Client: The target is a DNA alkylation repair protein from Verminephrobacter: MEKMDVSRRAALNRGEVEARNLAECLAINQSVLLKTVLSEIGMSKTADSVFAMADLSGTEGISHKMAKIGMALREALGNERYKEQIMQKMALHPSDTVRSWAAFVVARAADGMALEERLAAVRAFAADTHFGVREWAWMATRPYLAADIAQAIRCLTPWTADGDANIRRFSVESIRPRGVWCEHIKELKECPWKAEALLDRLHADSSRYVQDSVSNWINDASKSQPKWAQQLCERWSKNADGHSKRIISRALRTLSKKETSRQTTR

The starting nanobody, numbered sequentially along its chain, is: QLQLVESGGGLVQAGGSMRLSCAASGTTLLAMPGWHRQAPGKQRELVAKIQGERTYADDSVKGRFTISRDNTKNTVYLQMNSLKVEDTAVYYCAAEILTSRGATYWGQGTQVTVSS

The predicted pose of the binder on its target:
């Protein structure tokens, strides 16, 4: 394991640089960062309340810490005269962790928020230049998407036509049946054909970032609905270009391993 | 209501240069201004954008196109060098306003035609 330089760790904890990878994201002291940022964004008077609400003394994993800080900030911002300027400072902050807190604030602003409004609010973070912010953006939004998959698909479908590959990737990754650091979406594990029209729009996407997300989505579903995954990929293989071929190959990787194992053990 | 107005498009020879401008109405600072393009028969694609102090440019234009901004004029620029016929498209300015509600605004577009 490579040790992080003391100067770099301090810069990360002061919010001066972006994390380069997941290991650096995990190494950030979010309590130190939050204290610095609250002063920077003009919330020094509410800092004690934010720390009390976030309760960062626990041993929770990074996703719970992110959500707790985001929710504490959301509550504190409800009383701020300059809420929108403060949100802009966080959303443009040099630190990807701080921008990820802002993504939680907007994605979970209210339980009764219309899904289209929620997606519009989170869109800037779904398009962030930093990979971590984009991951937190869809993870923050996912519980609301999972609560009504039919509506989620309707609202996400226009995103599949976006000129920004990050936005197209969000439309698929955010409703992935078996996400890694999040709850599975049982409805899509069992009934992946509900998303078929959305996936069809991306069957030949030119972005490897989008291709990988589409492939992983289908691969997730292939573990519970192998015939559907095979039939979809067979339909896409007709006149497939190189982009479609890459998607199909990666999408069927679990099924290919099963077939190889059966042939090997026969 | 925020309005984005593009200018600077037109006809240019391959290998030439052109600068597009996008003026935003009012004093609202644009959080993630950018340029998109749509060639005939193709899907609209992101060309370049600014986020804070960082810029992004699509691989197809890296090294040739540079996005910049002048906050005193509330204007975003796309400097396009070494133009290719493949760069022919309608270029759209877009910006996101980072509010609690979020909003995306689009310009009407400006035609760029690169002739061989």

Consultant: Every structure and outcome here is a computed prediction, with no laboratory measurement behind it.

Client: What does K49E+L98W+S100M do to the nanobody?

Consultant: It is predicted to bind much more weakly. The binder's K49 forms a salt bridge with target D164 and a hydrogen bond to the backbone of A127. With its charge reversed, it pairs with target R123 instead. The pose shifts, and binder L46 loses its backbone bond to target G163. W98 spreads over more of the target, including F125, and M100 trades hydrogen bonds to target E84 for packing, apparently without compensating.

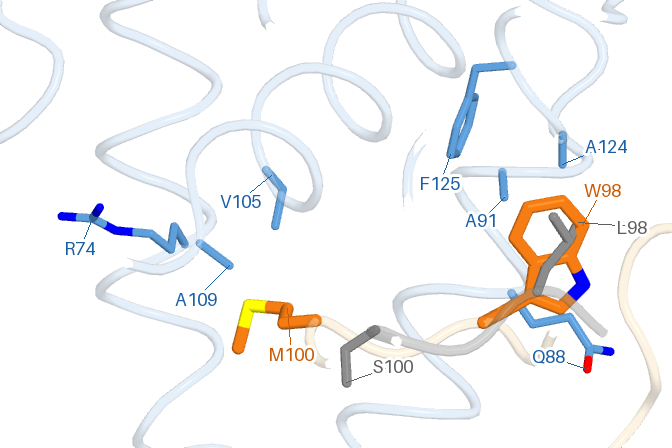
L98W and S100M near target A91, V105 and F125, with old side chains gray, new ones orange and target residues blue. In every panel, a dashed line is a polar contact in that particular model; the discussion ignores those that don't recur across predictions.

Client: How about A31Y+M32V+Q51Y+R54Y?

Consultant: It comes out far behind the start, with no reliable pose. In the starting CDR2, Q51 hydrogen-bonds to target D128 and T129, while R54 pairs with target E18. Tyrosines may fit that polar patch poorly, though any of the four replacements could contribute.

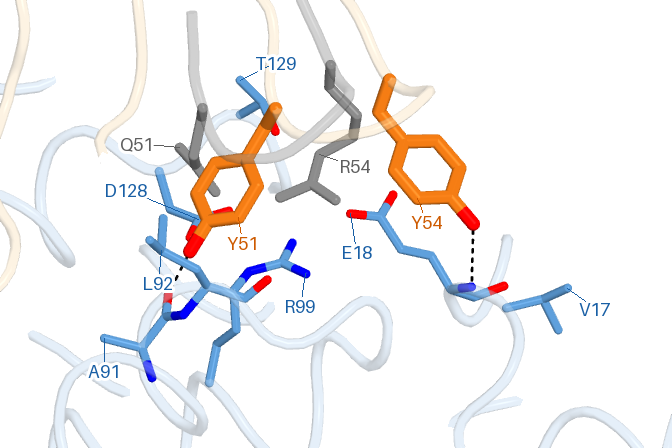
Q51Y and R54Y with target E18, D128 and T129.

Client: And M32W+R54N+E96W+S100H?

Consultant: A large predicted loss. Both tryptophans settle against target A91, A124 and F125, but the binder shifts and its L98 loses its packing. The salt bridges from binder R54 to E18 and from binder E96 to R123 also disappear. Extra bulk seems a poor exchange for those charge pairs.

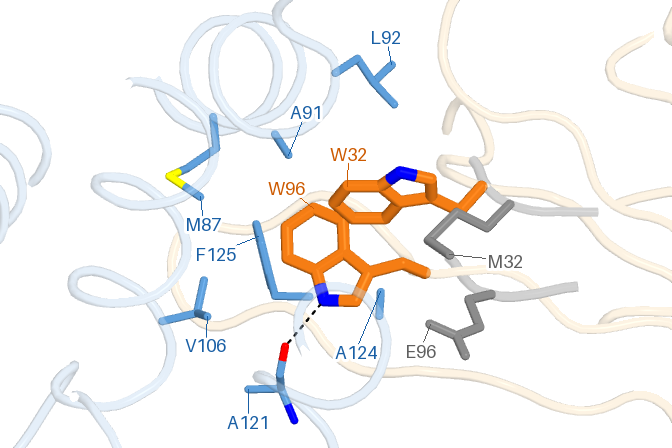
E96W and M32W beside target A91, A124 and F125.

Client: What happens with G52D+L98I+G102P?

Consultant: It underperforms badly in silico, and the contacts don't explain why. I98 still lies on the target's nonpolar patch, and P102 adds packing on target A120 and A121. Glycine permits backbone shapes that other residues resist, so losing two might strain the loops.

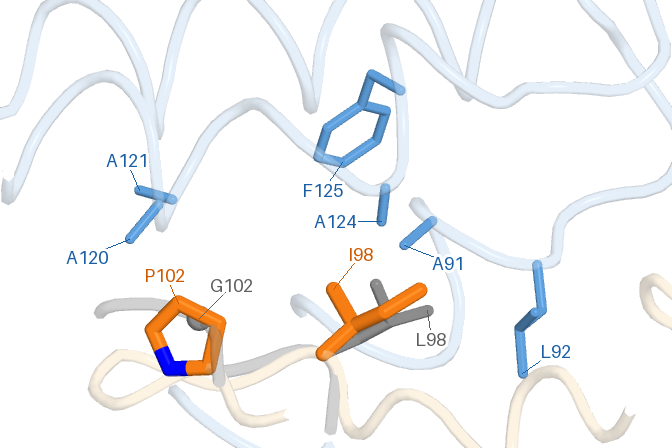
L98I and G102P near target A91, A120, A121 and F125.

Client: Where does L29T+K49W+Q51H+T104Q land?

Consultant: Far behind the start in the prediction, without a dependable placement. Binder L29 and T104 only graze the target beforehand, so suspicion falls on the other two replacements. Tryptophan cannot supply K49's charge for target D164, and histidine may not reproduce Q51's hydrogen bonds.

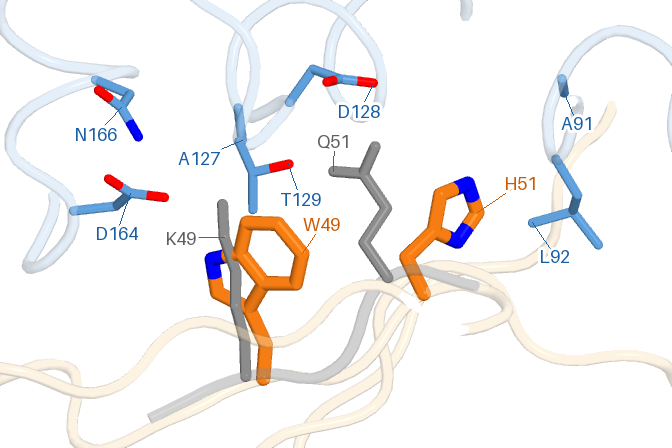
K49W and Q51H with target A127, D128, T129 and D164.

Client: What about L30F+A31L+Y56D+R101S?

Consultant: Predicted binding is about unchanged, so the start remains the current lead. L31 reaches target A91 as well as L92, while S101 loses the backbone bond R101 makes to target A121. F30 and D56 have little or no contact. Small gains and losses may cancel.

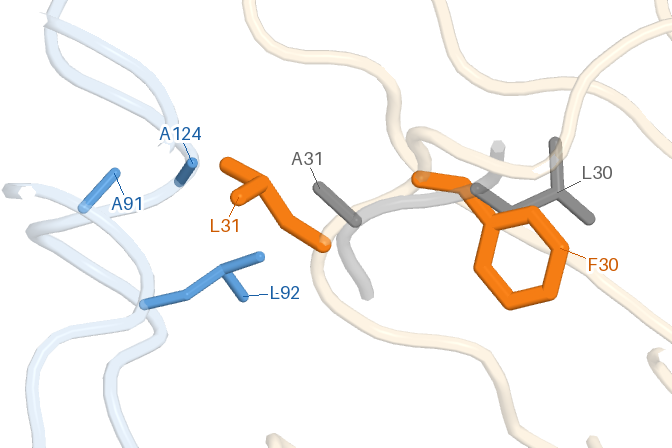
A31L and L30F with target A91, L92 and A124.

Client: How does M32L+R54E+E96I+S100V fare?

Consultant: It is predicted to bind far more weakly. E54 carries the same charge as target E18 and makes no lasting contact. I96 keeps packing on target A124 but cannot pair with R123, and V100 loses the hydrogen bonds to target E84. A new bridge from binder R101 to target E117 appears insufficient to offset these losses.

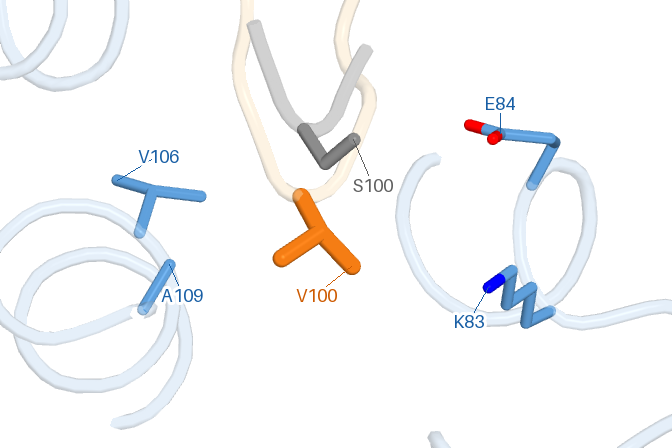
S100V near target E84, V106 and A109.

Client: And A31L+S100P+T104L?

Consultant: This variant comes out ahead in the prediction and becomes the current lead, carrying all three replacements forward. L31 covers target A91 and L92, where alanine reaches only L92. L104 rests against target R123, which threonine merely brushes; arginine's long hydrocarbon stem can suit a leucine. Binder L29 also gains packing on target Q88 and L92, while P100 gives up the bonds to E84. Better packing plausibly explains the gain, but A31L also appears in the earlier neutral variant, so it cannot take sole credit.

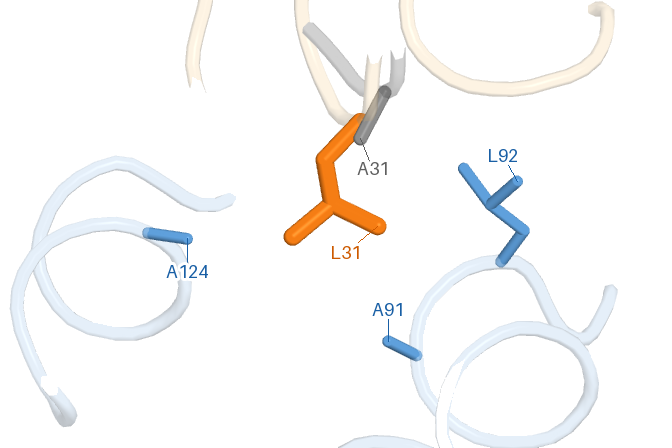
A31L beside target A91, L92 and A124.

Client: What does Y56A+E96N+L104I do on that background?

Consultant: It is roughly level in silico, and the current lead stays. N96 loses the salt bridge to target R123 but still lies against A124, I104 only skims R123, and position 56 has little contact either way. So the bridge seems dispensable in this combination, where a small polar residue occupies 96.

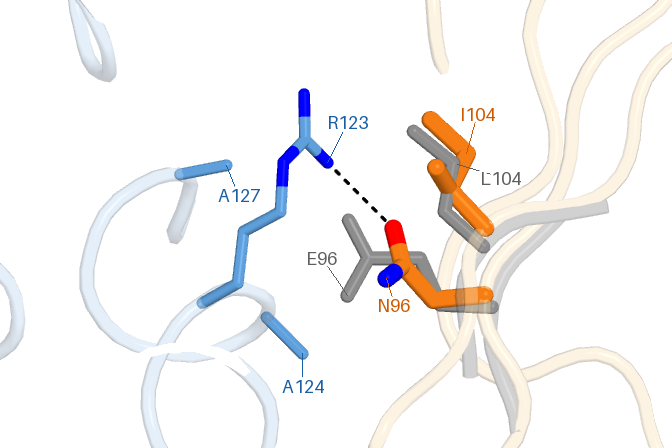
E96N and L104I with target R123, A124 and A127.

Client: How about E96K+L98Q+R101Y+L104H?

Consultant: The predicted loss is large. K96 puts a positive charge where glutamate pairs with target R123, and neither it nor H104 holds a contact. Q98 gives up leucine's packing on target M87 and F125. In the shifted pose, Y101 sits on target A124 and F125 and CDR1 loses packing. Repulsion and lost nonpolar contact are both plausible causes.

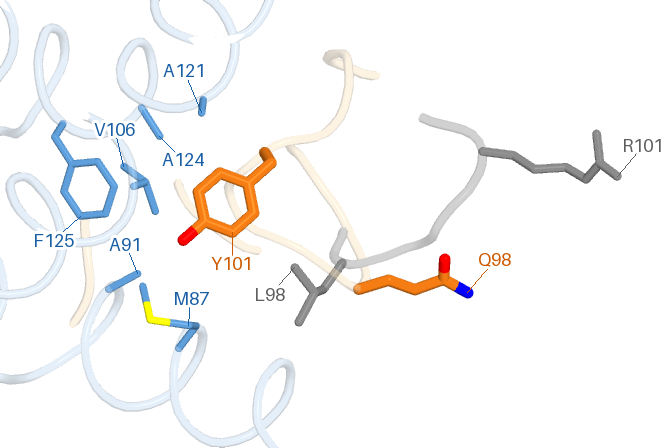
R101Y and L98Q near target M87, A124 and F125, with the old binder laid onto the new pose.

Client: What comes of L31H+K49V+G102I?

Consultant: It falls far behind in the prediction, and no trustworthy pose emerges. Valine cannot replace K49's bonds to target A127 and D164, histidine is more polar than the leucine on target A91 and L92, and I102 removes a flexible glycine. Their effects can't be separated.

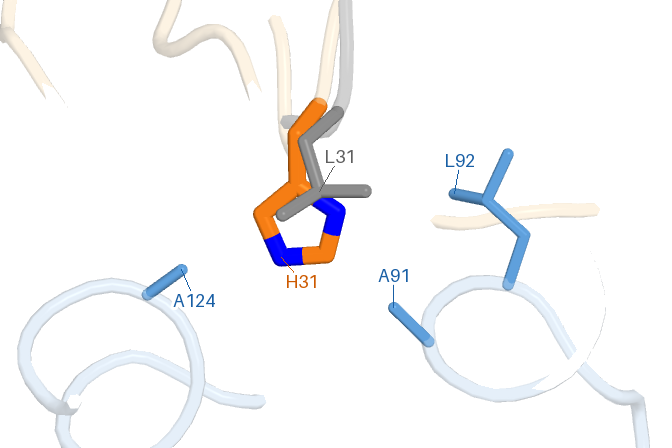
L31H with target A91, L92 and A124.

Client: And L29S+Q51Y+E96V?

Consultant: Much weaker predicted binding, again with an uncertain placement. The replacements affect L29's packing on target Q88 and L92, Q51's hydrogen bonds to target D128 and T129, and E96's bridge to target R123. Both variants containing Q51Y lose their pose, which suggests that glutamine's compact amide matters.

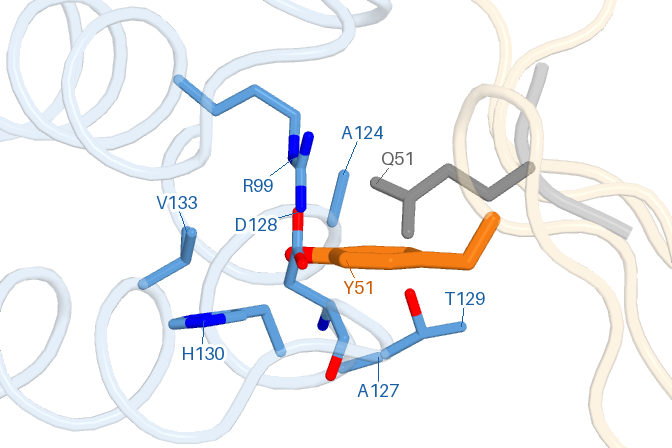
Q51Y near target D128 and T129, with the variant laid onto the earlier design's pose.

Client: What about R54K+E96L+L104V?

Consultant: It underperforms the current lead in silico. K54 preserves the salt bridge to target E18, and V104 still contacts target R123. L96 loses the bridge to R123, and binder L29 slips off target L92. Since the E96N variant loses that bridge without falling behind, a nonpolar residue at 96 may be the drawback, or the other replacements may be responsible.

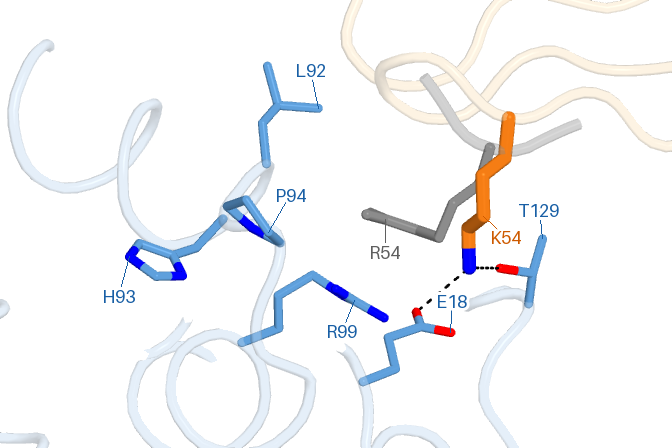
R54K with target E18, R99 and T129.

Client: How does L29P+M32I+E96D+R101K compare?

Consultant: It is predicted to bind more tightly, and all four replacements enter the current lead. P29 keeps the packing on target Q88 and L92, and the shorter D96 keeps the bridge to target R123. I32 retains target A127 but leaves A124, while K101 loses the bridge to target E117. The contacts alone don't explain the gain. Proline and the less flexible side chains at 32 and 96 might hold the binding shape more readily.

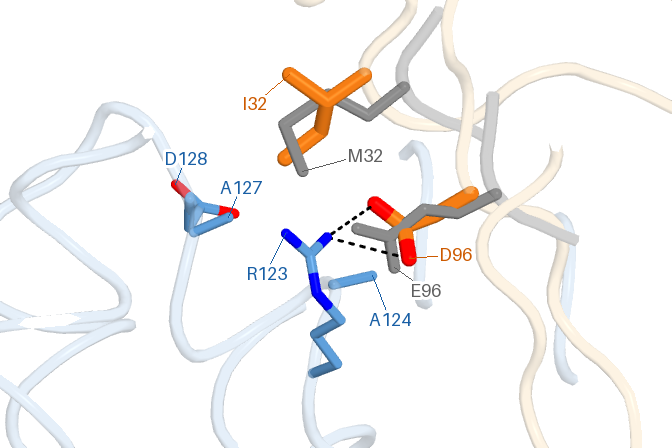
E96D and M32I beside target R123, A124 and A127.

Client: What happens with P29N+K49Y+Q51S+A103F?

Consultant: A large predicted loss, with no well-defined pose. Tyrosine lacks K49's charge for target D164, and serine is probably too short to span target D128 and T129 as Q51 does. Losing P29's packing or enlarging residue 103 could also contribute.

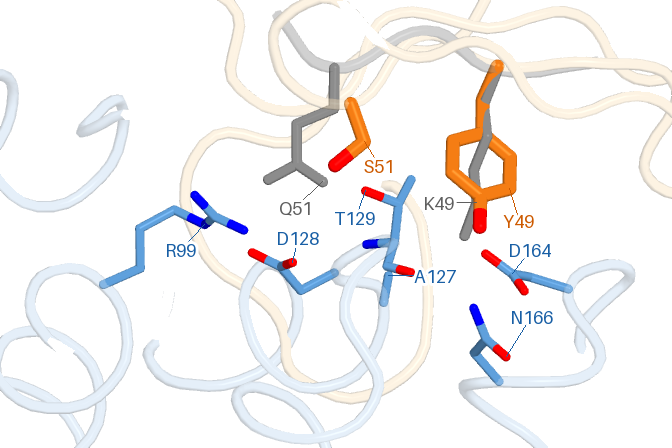
Q51S and K49Y near target D128, T129 and D164, with the variant laid onto the earlier design's pose.

Client: And T99S+K101S+A103S?

Consultant: The prediction is essentially a tie, so the current lead stands. These CDR3 positions at most brush target E117, A120 and A121, before or after, which probably explains why serines are tolerated.

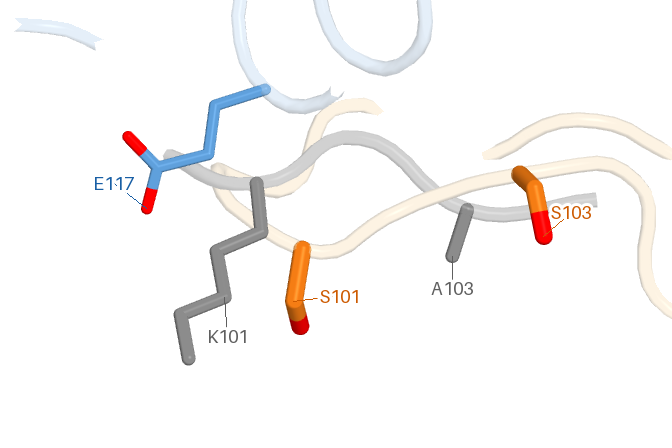
K101S and A103S with target E117.

Client: Which design is best overall?

Consultant: The one combining A31L+S100P+T104L with L29P+M32I+E96D+R101K. It comes out far ahead of the start in the prediction, with a confidently modelled interface: QLQLVESGGGLVQAGGSMRLSCAASGTTPLLIPGWHRQAPGKQRELVAKIQGERTYADDSVKGRFTISRDNTKNTVYLQMNSLKVEDTAVYYCAADILTPKGALYWGQGTQVTVSS

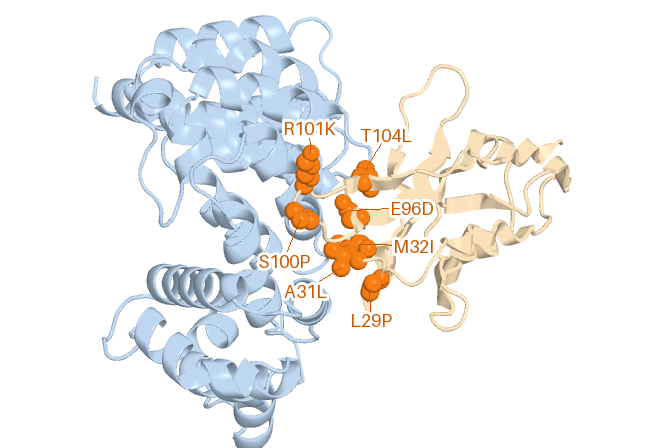
The whole final complex, with the target pale blue, the binder pale orange and side chains that differ from the start as orange spheres.

Client: So what does this target want from a binder?

Consultant: The predictions favor a polar CDR2 anchor: K49 for target D164 and the A127 backbone, Q51 for target D128 and T129, and a positive residue at 54, as arginine provides, for target E18. Nearby, framework L46 makes a backbone bond to target G163.

They also favor moderately sized nonpolar side chains against the target's helices: binder P29 on Q88 and L92, L31 on A91, L92 and A124, I32 on A127, L98 on M87, Q88 and F125, and L104 on R123. At binder position 96, they prefer an acidic or small polar residue facing R123. Positions 30, 56, 99, 101 and 103 appear more forgiving.

The patterns to avoid are replacing K49 or Q51, removing the positive charge at 54, putting a hydrophobic or positive residue at 96, crowding the interface with aromatics, and possibly replacing G102. Every variant changes several residues at once, so each of these preferences remains an inference.